# Fitting a minibinder to a Treponema denticola methyltransferase

How does a small protein cover a patch of aromatic and aliphatic side chains that is bordered by charges and polar loops? It must exclude water from the oily surface without leaving polar groups buried and unpaired. A 73-residue minibinder faces this problem on a SAM-dependent methyltransferase from Treponema denticola.

Target sequence: MNKYLEFIKSVLPELKDILKEKEELQIVDFGCGKAYLSFALYYYLTEIEKLPVRICGLDLKEDVIDFCNKLSRECRFDNLIFKVGDIGRFKFNTPPDMVISLHACDTATDLAIAKAVKSNTKIIFAVPCCQHELNTQIRKNKEKIIKSLSPILDYGIITEKFASLLTDTIRGKLLESEGYKVSVEEFIETEHTPKNILIKAVKLDNKAKNKTLLIEKAKKEFKEIKKAFLIEPCLEKLLSENEC

Starting binder: MDFDEPFERFLEKMAKEAGFSEEDYERLKAAYDRLHGSPNERFLLIMFKLFFQDHGGDPDSFEDFLEFLEEFF

A model of the two together, with the target as the first chain:
């Protein structure tokens, strides 16, 4: 079974719960350069699951957007719409119920996550493509971290892989600190693509048992990671900022 | 890319130009035949056009794409 559809299936209960209060799901797909996944998602939710859905796909390239909108009309997917948009400048006209960010590089993933969190989005899927920020920071601080950990940073390839894992760990802990239940899963778009991590975040119900304890635990764990590696993650900054 | 091109002509052209194996072409054609004349035919056309835009007909990516499509059929 396709892993992407499995992740979508895993949040169907939450999507259906939202529809108890709304007539139509609002989904934003940042970085629709993998446009066949946007089409597959729309088809699955509307034609197979019979759910009322509106999906807005975003890309920087106008020719990509024009192409995708033409194809959407050919499929008669009236509620699958693509717009030219930069993650950093985009503002949600209608608060999304679900935000998807596939293959966004470096801090673009953090921008997508932060916008979703600030919009009180129920479901967040993020598949990071690359990272650079923390790799740069931990390299600068190699001589200042705990000596038992510094050998991880002796080899460039290992440092790069470790920084990637650390970045995604921090994203998970920061999401948990914002009241999300987070799972980190292996994502394979196709068998022959590099294996990626999918971060799945579902906002905890206000009545969820132990919500406050879970949030405080995540905040403490994040603080310890930040201290251990002397890092200043972009996502922490974005979450603490007011609008723009 | 010619988005008004009939799917059957598009399929034959891309399979020939991308160097698909005979087995891969037969799998693709079988998927098309299952959907041809159905409400899902346009969806299949769109998925293939998007695949070739994204992957350029790479054989390894094509095999993975066929497996992905099987989740819908």

All structures and effects on binding here are a model's predictions, not measurements. Each round edits the running best, initially the starting binder, which meets the target mainly through its third and fourth helices.

## Round 1

Problem: Binder Arg42 lies near the like charge of target Arg76. Binder Leu50 packs against target Ala35, Tyr36, Phe39, Phe67 and Leu71, and binder Phe68 against target Asn2, Tyr36 and Ala40. How does Arg42Trp/Leu50Val/Phe68Tyr affect the bound state?

Solution: It is predicted to be destabilised, with no reliable pose, so the starting binder stays. Valine may underfill leucine's pocket, though the other edits could share the blame.

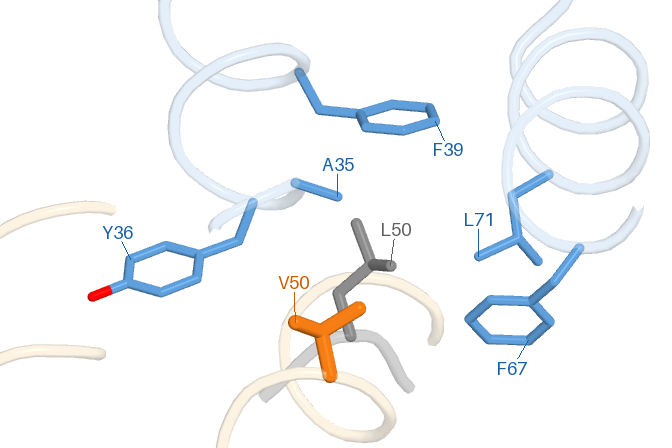
Leu50Val overlaid on the earlier pose near target Tyr36, Phe39 and Phe67, with the old side chain gray, the new one orange and target residues blue. Throughout, dashed lines are the polar contacts of just the one model drawn; a bond that most other predictions lack is treated as absent in the text.

## Round 2

Problem: Binder Arg42 still neighbours target Arg76. Binder Ile46 touches target Leu71 and Cys75, and binder Phe72 touches target Leu5, Ala40 and Tyr43. Any binding benefit from Arg42Gln/Ile46Val/Phe72Leu?

Solution: Yes, a predicted benefit, and this becomes the running best. Val46 adds target Phe39 to its contacts, Leu72 adds target Tyr44, and Gln42 only grazes target Glu74 and Cys75. Smaller hydrophobic side chains may let the helices settle more snugly.

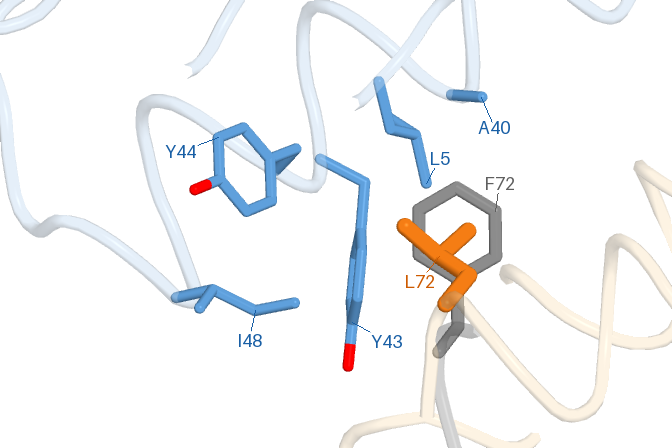
Phe72Leu beside target Leu5, Ala40, Tyr43 and Tyr44.

## Round 3

Problem: Binder Gln42 makes little contact, and binder Asp54 touches target Lys34 and hydrogen-bonds to the target's Ala35 backbone. Binder Phe68 covers target Asn2, Leu5, Tyr36, Leu37 and Ala40, while binder Phe73 rests on target Tyr43. Does Gln42Arg/Asp54Gln/Phe68Ile/Phe73His help or harm?

Solution: It helps in the model, and all four edits carry forward. Arg42 packs against target Glu74 and Cys75, Gln54 keeps the backbone bond, Ile68 trades target Asn2 for Tyr4, and His73 has no lasting contact. Binder His55 gains a bond to the target's Gly33 backbone, and binder Asp64 a salt bridge to target Lys34. Better polar pairing along this edge may contribute.

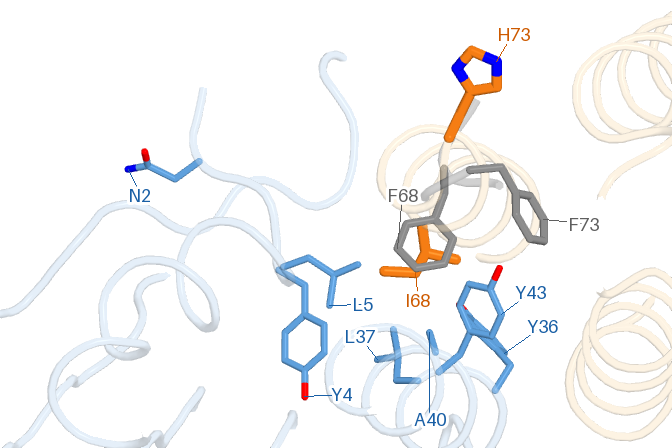
Phe68Ile/Phe73His with target Leu5, Tyr36, Leu37 and Tyr43.

## Round 4

Problem: Binder Phe43 sits among target Phe39, Ala40, Tyr43 and Phe77. Binder Asp64 pairs with target Lys34, and binder Leu72 covers target Leu5, Ala40 and Tyr43. Does Phe43Tyr/Asp64Thr/Leu72Ala improve binding?

Solution: No, predicted binding is far worse, and the edits are dropped. No dependable pose emerges. Burying a hydroxyl, removing a salt bridge and shrinking a hydrophobic contact could each be costly.

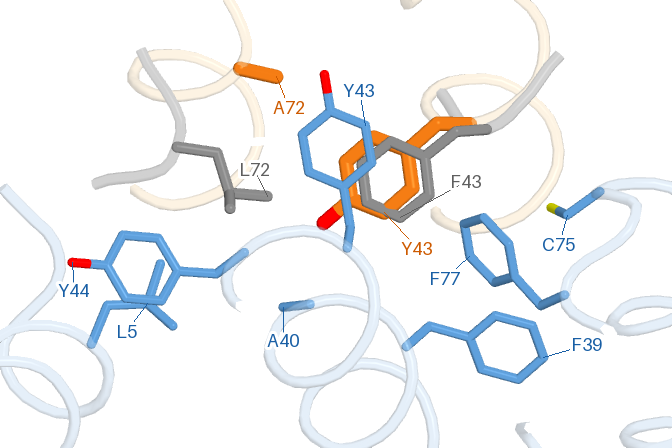
Phe43Tyr/Leu72Ala with target Leu5, Phe39, Tyr43 and Phe77.

## Round 5

Problem: Binder Lys49 lies against target Leu71 and forms a salt bridge with target Glu74. Binder Phe65 touches target Tyr36. Which binds more tightly, Lys49Leu/Phe65His or the running best?

Solution: The running best, by a wide predicted margin, so it stays. The variant cannot be placed with confidence. Leucine cannot replace lysine's charge, and histidine may be too polar for its position.

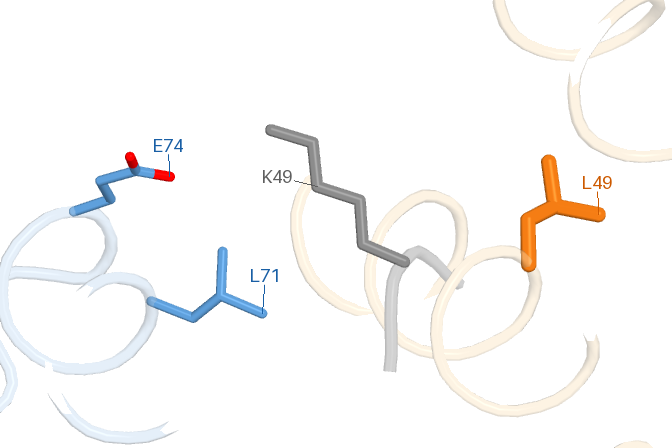
Lys49Leu overlaid on the earlier pose beside target Leu71 and Glu74.

## Round 6

Problem: Binder Gln53 rests on target Phe67, and binder Ser61 just brushes target Tyr36. Is binding lower or higher after Gln53Tyr/Ser61Val?

Solution: Higher, the model predicts, and both edits are kept. Tyr53 packs against target Val64 and Phe67 and hydrogen-bonds to target Asp63, while Val61 packs against target Tyr36. Tyrosine plausibly suits this border by offering a ring to the oily surface and a hydroxyl to the acid.

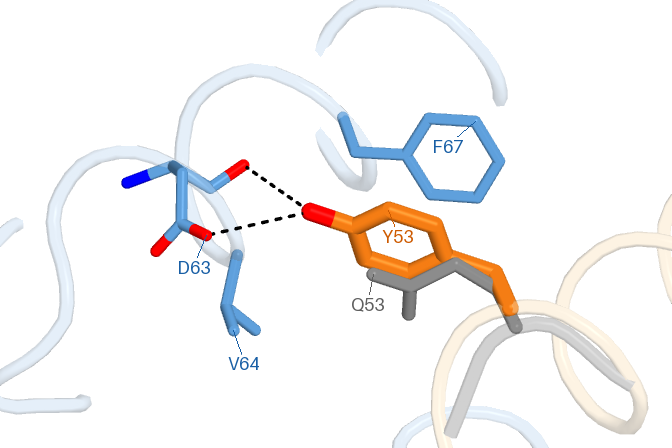
Gln53Tyr beside target Asp63, Val64 and Phe67.

## Round 7

Problem: Binder Leu50 fills the pocket lined by target Tyr36, Phe39, Phe67 and Leu71, and binder Glu63 touches target Thr190. What does Leu50Lys/Glu63Lys do to the bound state?

Solution: It is strongly destabilised in the prediction, and the pair is discarded. No reliable pose remains. A charge in that hydrophobic pocket is the likelier cause, although the edits are not tested separately.

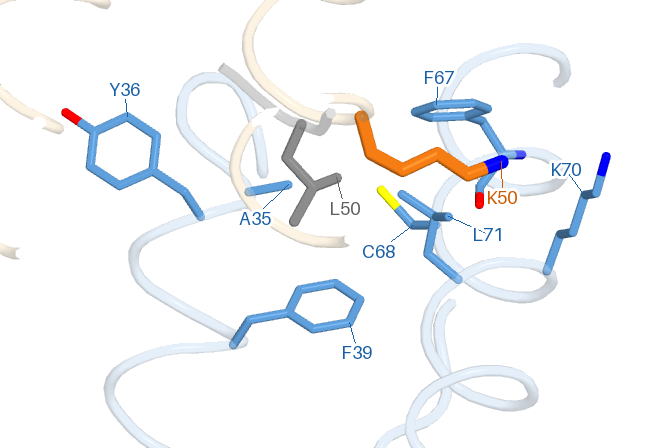
Leu50Lys overlaid on the earlier pose among target Tyr36, Phe39, Phe67 and Leu71.

## Round 8

Problem: Binder Leu50 occupies the same pocket, and binder Gln54 hydrogen-bonds to the target backbone at Cys32, Gly33 and Ala35. Is anything gained from Leu50Ile/Gln54Pro?

Solution: Nothing. The pair is a large predicted liability, leaves the pose uncertain and is rejected. Proline cannot donate those bonds and tends to disrupt helices, while isoleucine's earlier branch may fit the pocket poorly.

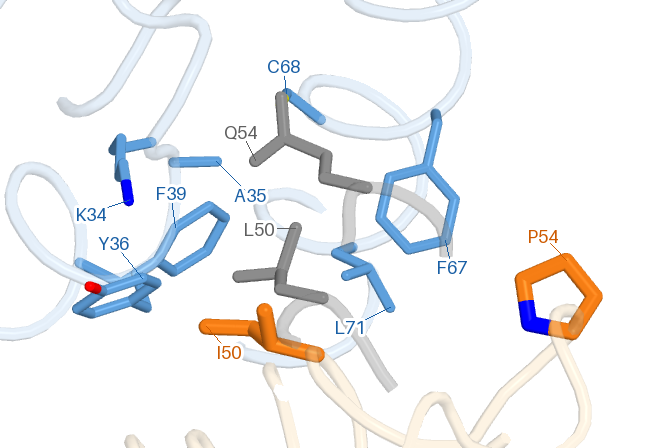
Leu50Ile/Gln54Pro with target Lys34, Ala35, Tyr36 and Phe67.

## Round 9

Problem: Binder Asp4 has no persistent target contact, binder Leu50 fills its pocket, and binder Glu71 leans on target Leu5. Does Asp4Arg/Leu50Ala/Glu71Ser help or harm?

Solution: It harms predicted binding, so the running best stands. Ala50 keeps target Tyr36 and Phe39 but loses Ala35, Phe67 and Leu71. Ser71 scarcely reaches target Leu5, and Arg4 finds no steady partner. Neighbouring binder residues gain contacts, apparently too little to make up for the lost packing.

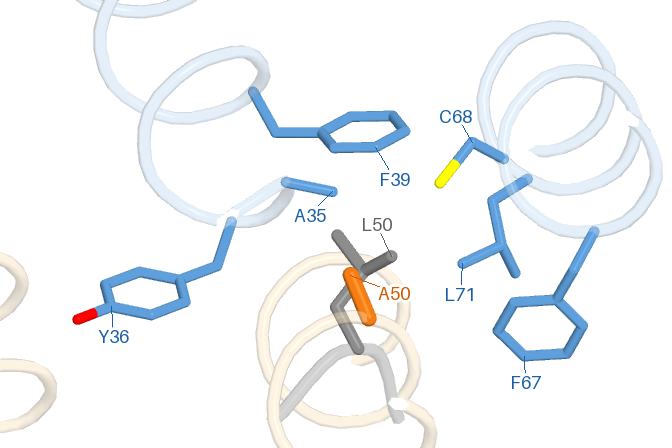
Leu50Ala among target Ala35, Tyr36, Phe39, Phe67 and Leu71.

## Round 10

Problem: Binder Asn40 hydrogen-bonds to target Tyr43, and binder Phe43 fills the hollow by target Phe39 and Phe77. Binder His55 bonds to the target's Gly33 backbone, and binder Val61 touches target Tyr36. Does Asn40Leu/Phe43Pro/His55Ile/Val61Phe make a better binder?

Solution: No, computed binding falls sharply, and none is kept. Leu40 and Ile55 lose the hydrogen bonds, Pro43 loses target Phe39 and Ala40, and Phe61 moves from target Tyr36 to Lys34. Both packing and polar pairing appear to suffer.

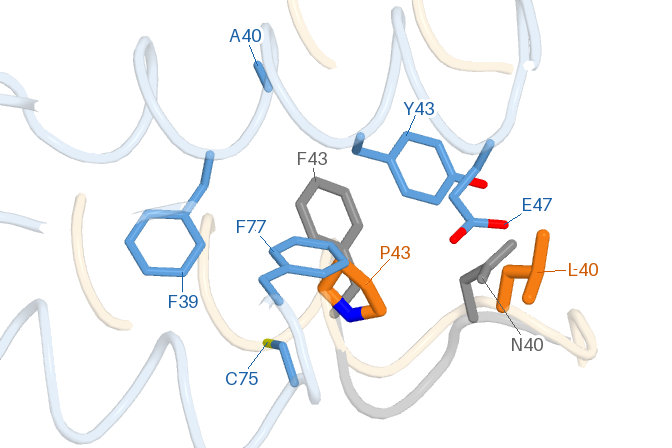
Phe43Pro/Asn40Leu with target Phe39, Ala40, Tyr43 and Phe77.

## Round 11

Problem: Binder Ile68 touches target Tyr4, Tyr36 and Leu37, and binder Leu72 touches target Leu5, Ala40 and Tyr43. Does Ile68Met/Leu72Gln or the running best bind more tightly?

Solution: The running best is expected to bind far more tightly and is retained. The variant has no trustworthy pose. Glutamine brings an amide onto a largely hydrophobic surface, and flexible methionine may pack less firmly.

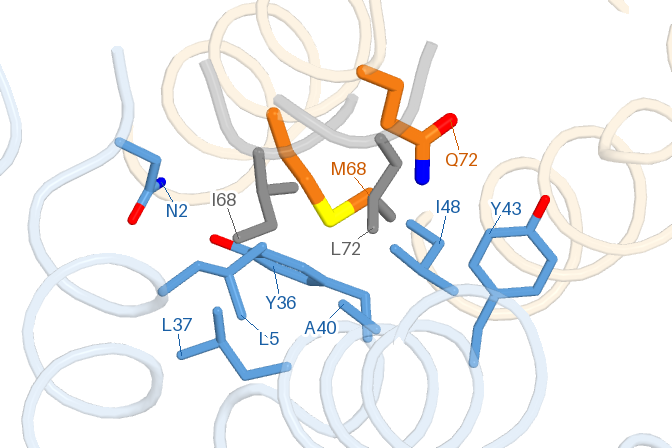
Ile68Met/Leu72Gln overlaid on the earlier pose near target Leu5, Tyr36, Leu37 and Tyr43.

## Round 12

Problem: Binder Phe43 contacts target Phe39 and Phe77, and binder His55 bonds to the target's Gly33 backbone. Binder Phe65 meets target Tyr36, and binder Leu72 meets target Leu5 and Tyr43. Does binding fall or rise with Phe43Val/His55Asp/Phe65Met/Leu72Ile?

Solution: It falls steeply in the model, with no settled pose, and the edits are set aside. Valine probably underfills the aromatic hollow, but four simultaneous changes obscure the cause.

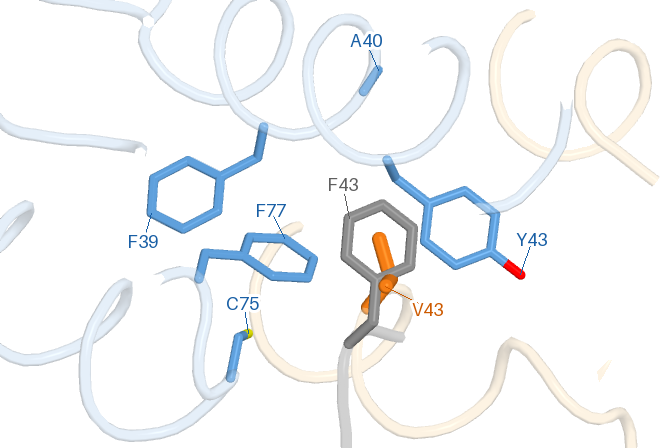
Phe43Val among target Phe39, Tyr43 and Phe77.

## Round 13

Problem: Binder Asn40, in the loop before the third helix, touches and hydrogen-bonds to target Tyr43. Binder Phe65 touches target Tyr36. How does the bound state respond to Asn40Pro/Phe65Leu?

Solution: It is predicted to be stabilised, making this the running best. Pro40 gives up the bond but still packs against target Tyr43, now joined by binder Pro39. Leu65 keeps target Tyr36, while binder Tyr53 loses target Val64. Proline may stiffen the loop, though the contacts alone do not explain the gain.

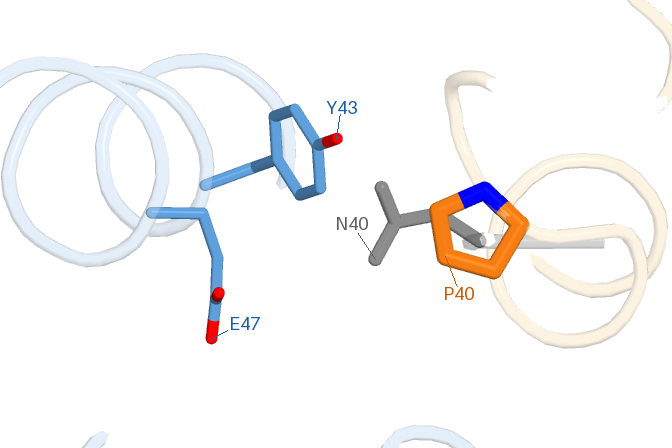
Asn40Pro beside target Tyr43 and Glu47.

## Round 14

Problem: Binder Arg42 lies against target Glu74, Cys75 and Arg76. Binder Glu67 touches target Met1 and bonds to the target's Asn2 backbone. Any benefit from Arg42Gln/Glu67Asp?

Solution: The prediction shows neither real benefit nor harm, so the running best stays. Gln42 retains only target Glu74, and Asp67 keeps both contacts. Relief from charge repulsion may offset the lost packing.

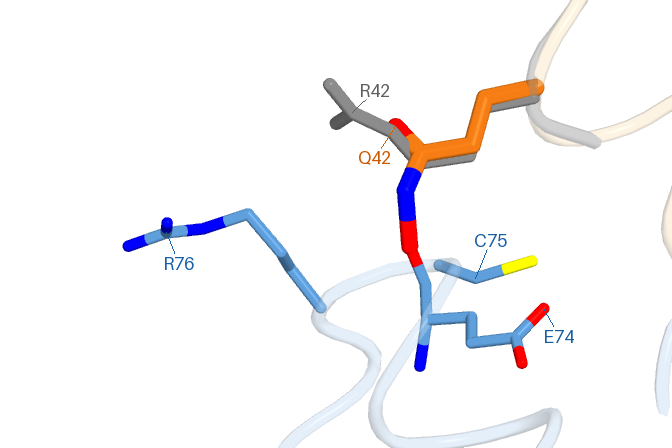
Arg42Gln beside target Glu74, Cys75 and Arg76.

## Round 15

Problem: Binder Lys49 touches target Leu71 and pairs with target Glu74. Binder Ile68 contacts target Asn2, Leu5 and Leu37. Does Lys49Ile/Ile68Val help or harm?

Solution: It greatly harms predicted binding and is dropped. The model finds no convincing pose. As in round 5, the salt bridge becomes impossible, which suggests it matters, though the shorter valine could also contribute.

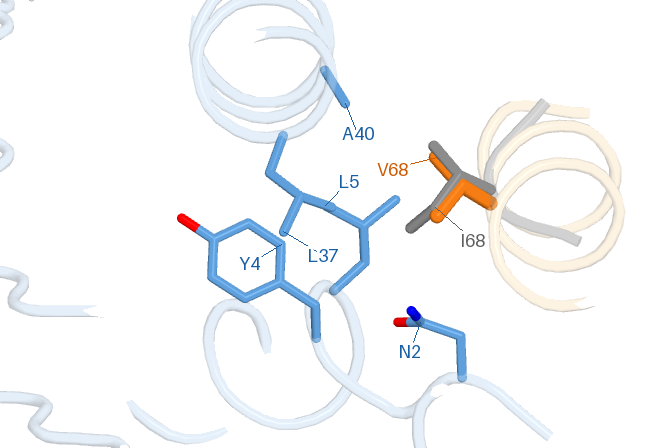
Ile68Val overlaid on the earlier pose near target Asn2, Leu5 and Leu37.

## Round 16

Problem: Binder Pro40 rests on target Tyr43, and binder Asp60 on target Thr193. Does Pro40Ser/Asp60Gly improve binding?

Solution: No, modelled binding stays about the same, and the running best is unchanged. Ser40 hydrogen-bonds to target Tyr43 while binder Pro39 loses that contact, and Gly60 only skims target Thr190. These peripheral positions seem tolerant.

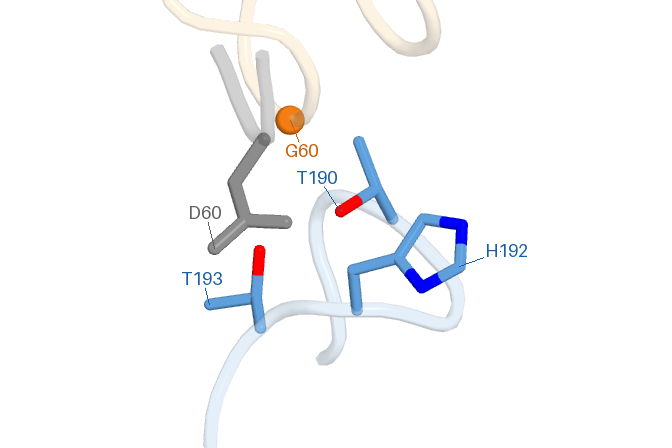
Asp60Gly near target Thr190, His192 and Thr193.

## What this target wants

The best design comes from round 13, with a confidently modelled interface and far better predicted binding than the start. It carries Asn40Pro/Ile46Val/Gln53Tyr/Asp54Gln/Ser61Val/Phe65Leu/Phe68Ile/Phe72Leu/Phe73His.

Final binder: MDFDEPFERFLEKMAKEAGFSEEDYERLKAAYDRLHGSPPERFLLVMFKLFFYQHGGDPDVFEDLLEILEELH

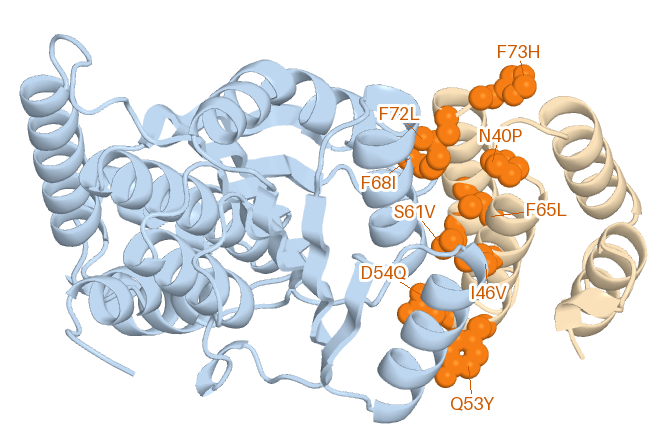
The final complex, with the target pale blue, the binder pale orange and side chains that differ from the start as orange spheres.

Every round combines edits, so preferences at single positions are inferences. The predictions favor a closely fitted hydrophobic centre: binder Leu50 among target Tyr36, Phe39, Phe67 and Leu71, and binder Phe43 against target Phe39, Tyr43 and Phe77. Every variant replacing either fares worse. Medium aliphatic side chains complete the binder's surface, with Val46 by target Leu71, Val61 and Leu65 on target Tyr36, and Ile68 and Leu72 around target Leu5.

At the border, the predictions favor matched polar groups: binder Lys49 for target Glu74, binder Tyr53 for target Asp63, and hydrogen-bond donors at binder positions 54 and 55 for the target backbone from Cys32 to Ala35. Binder positions 40, 42, 60 and 67 allow some latitude. The changes to avoid are putting charged or polar groups in the centre, shrinking or reshaping binder Phe43, Leu50 or Leu72, placing proline in the third helix, and swapping binder Lys49 for a purely hydrophobic residue.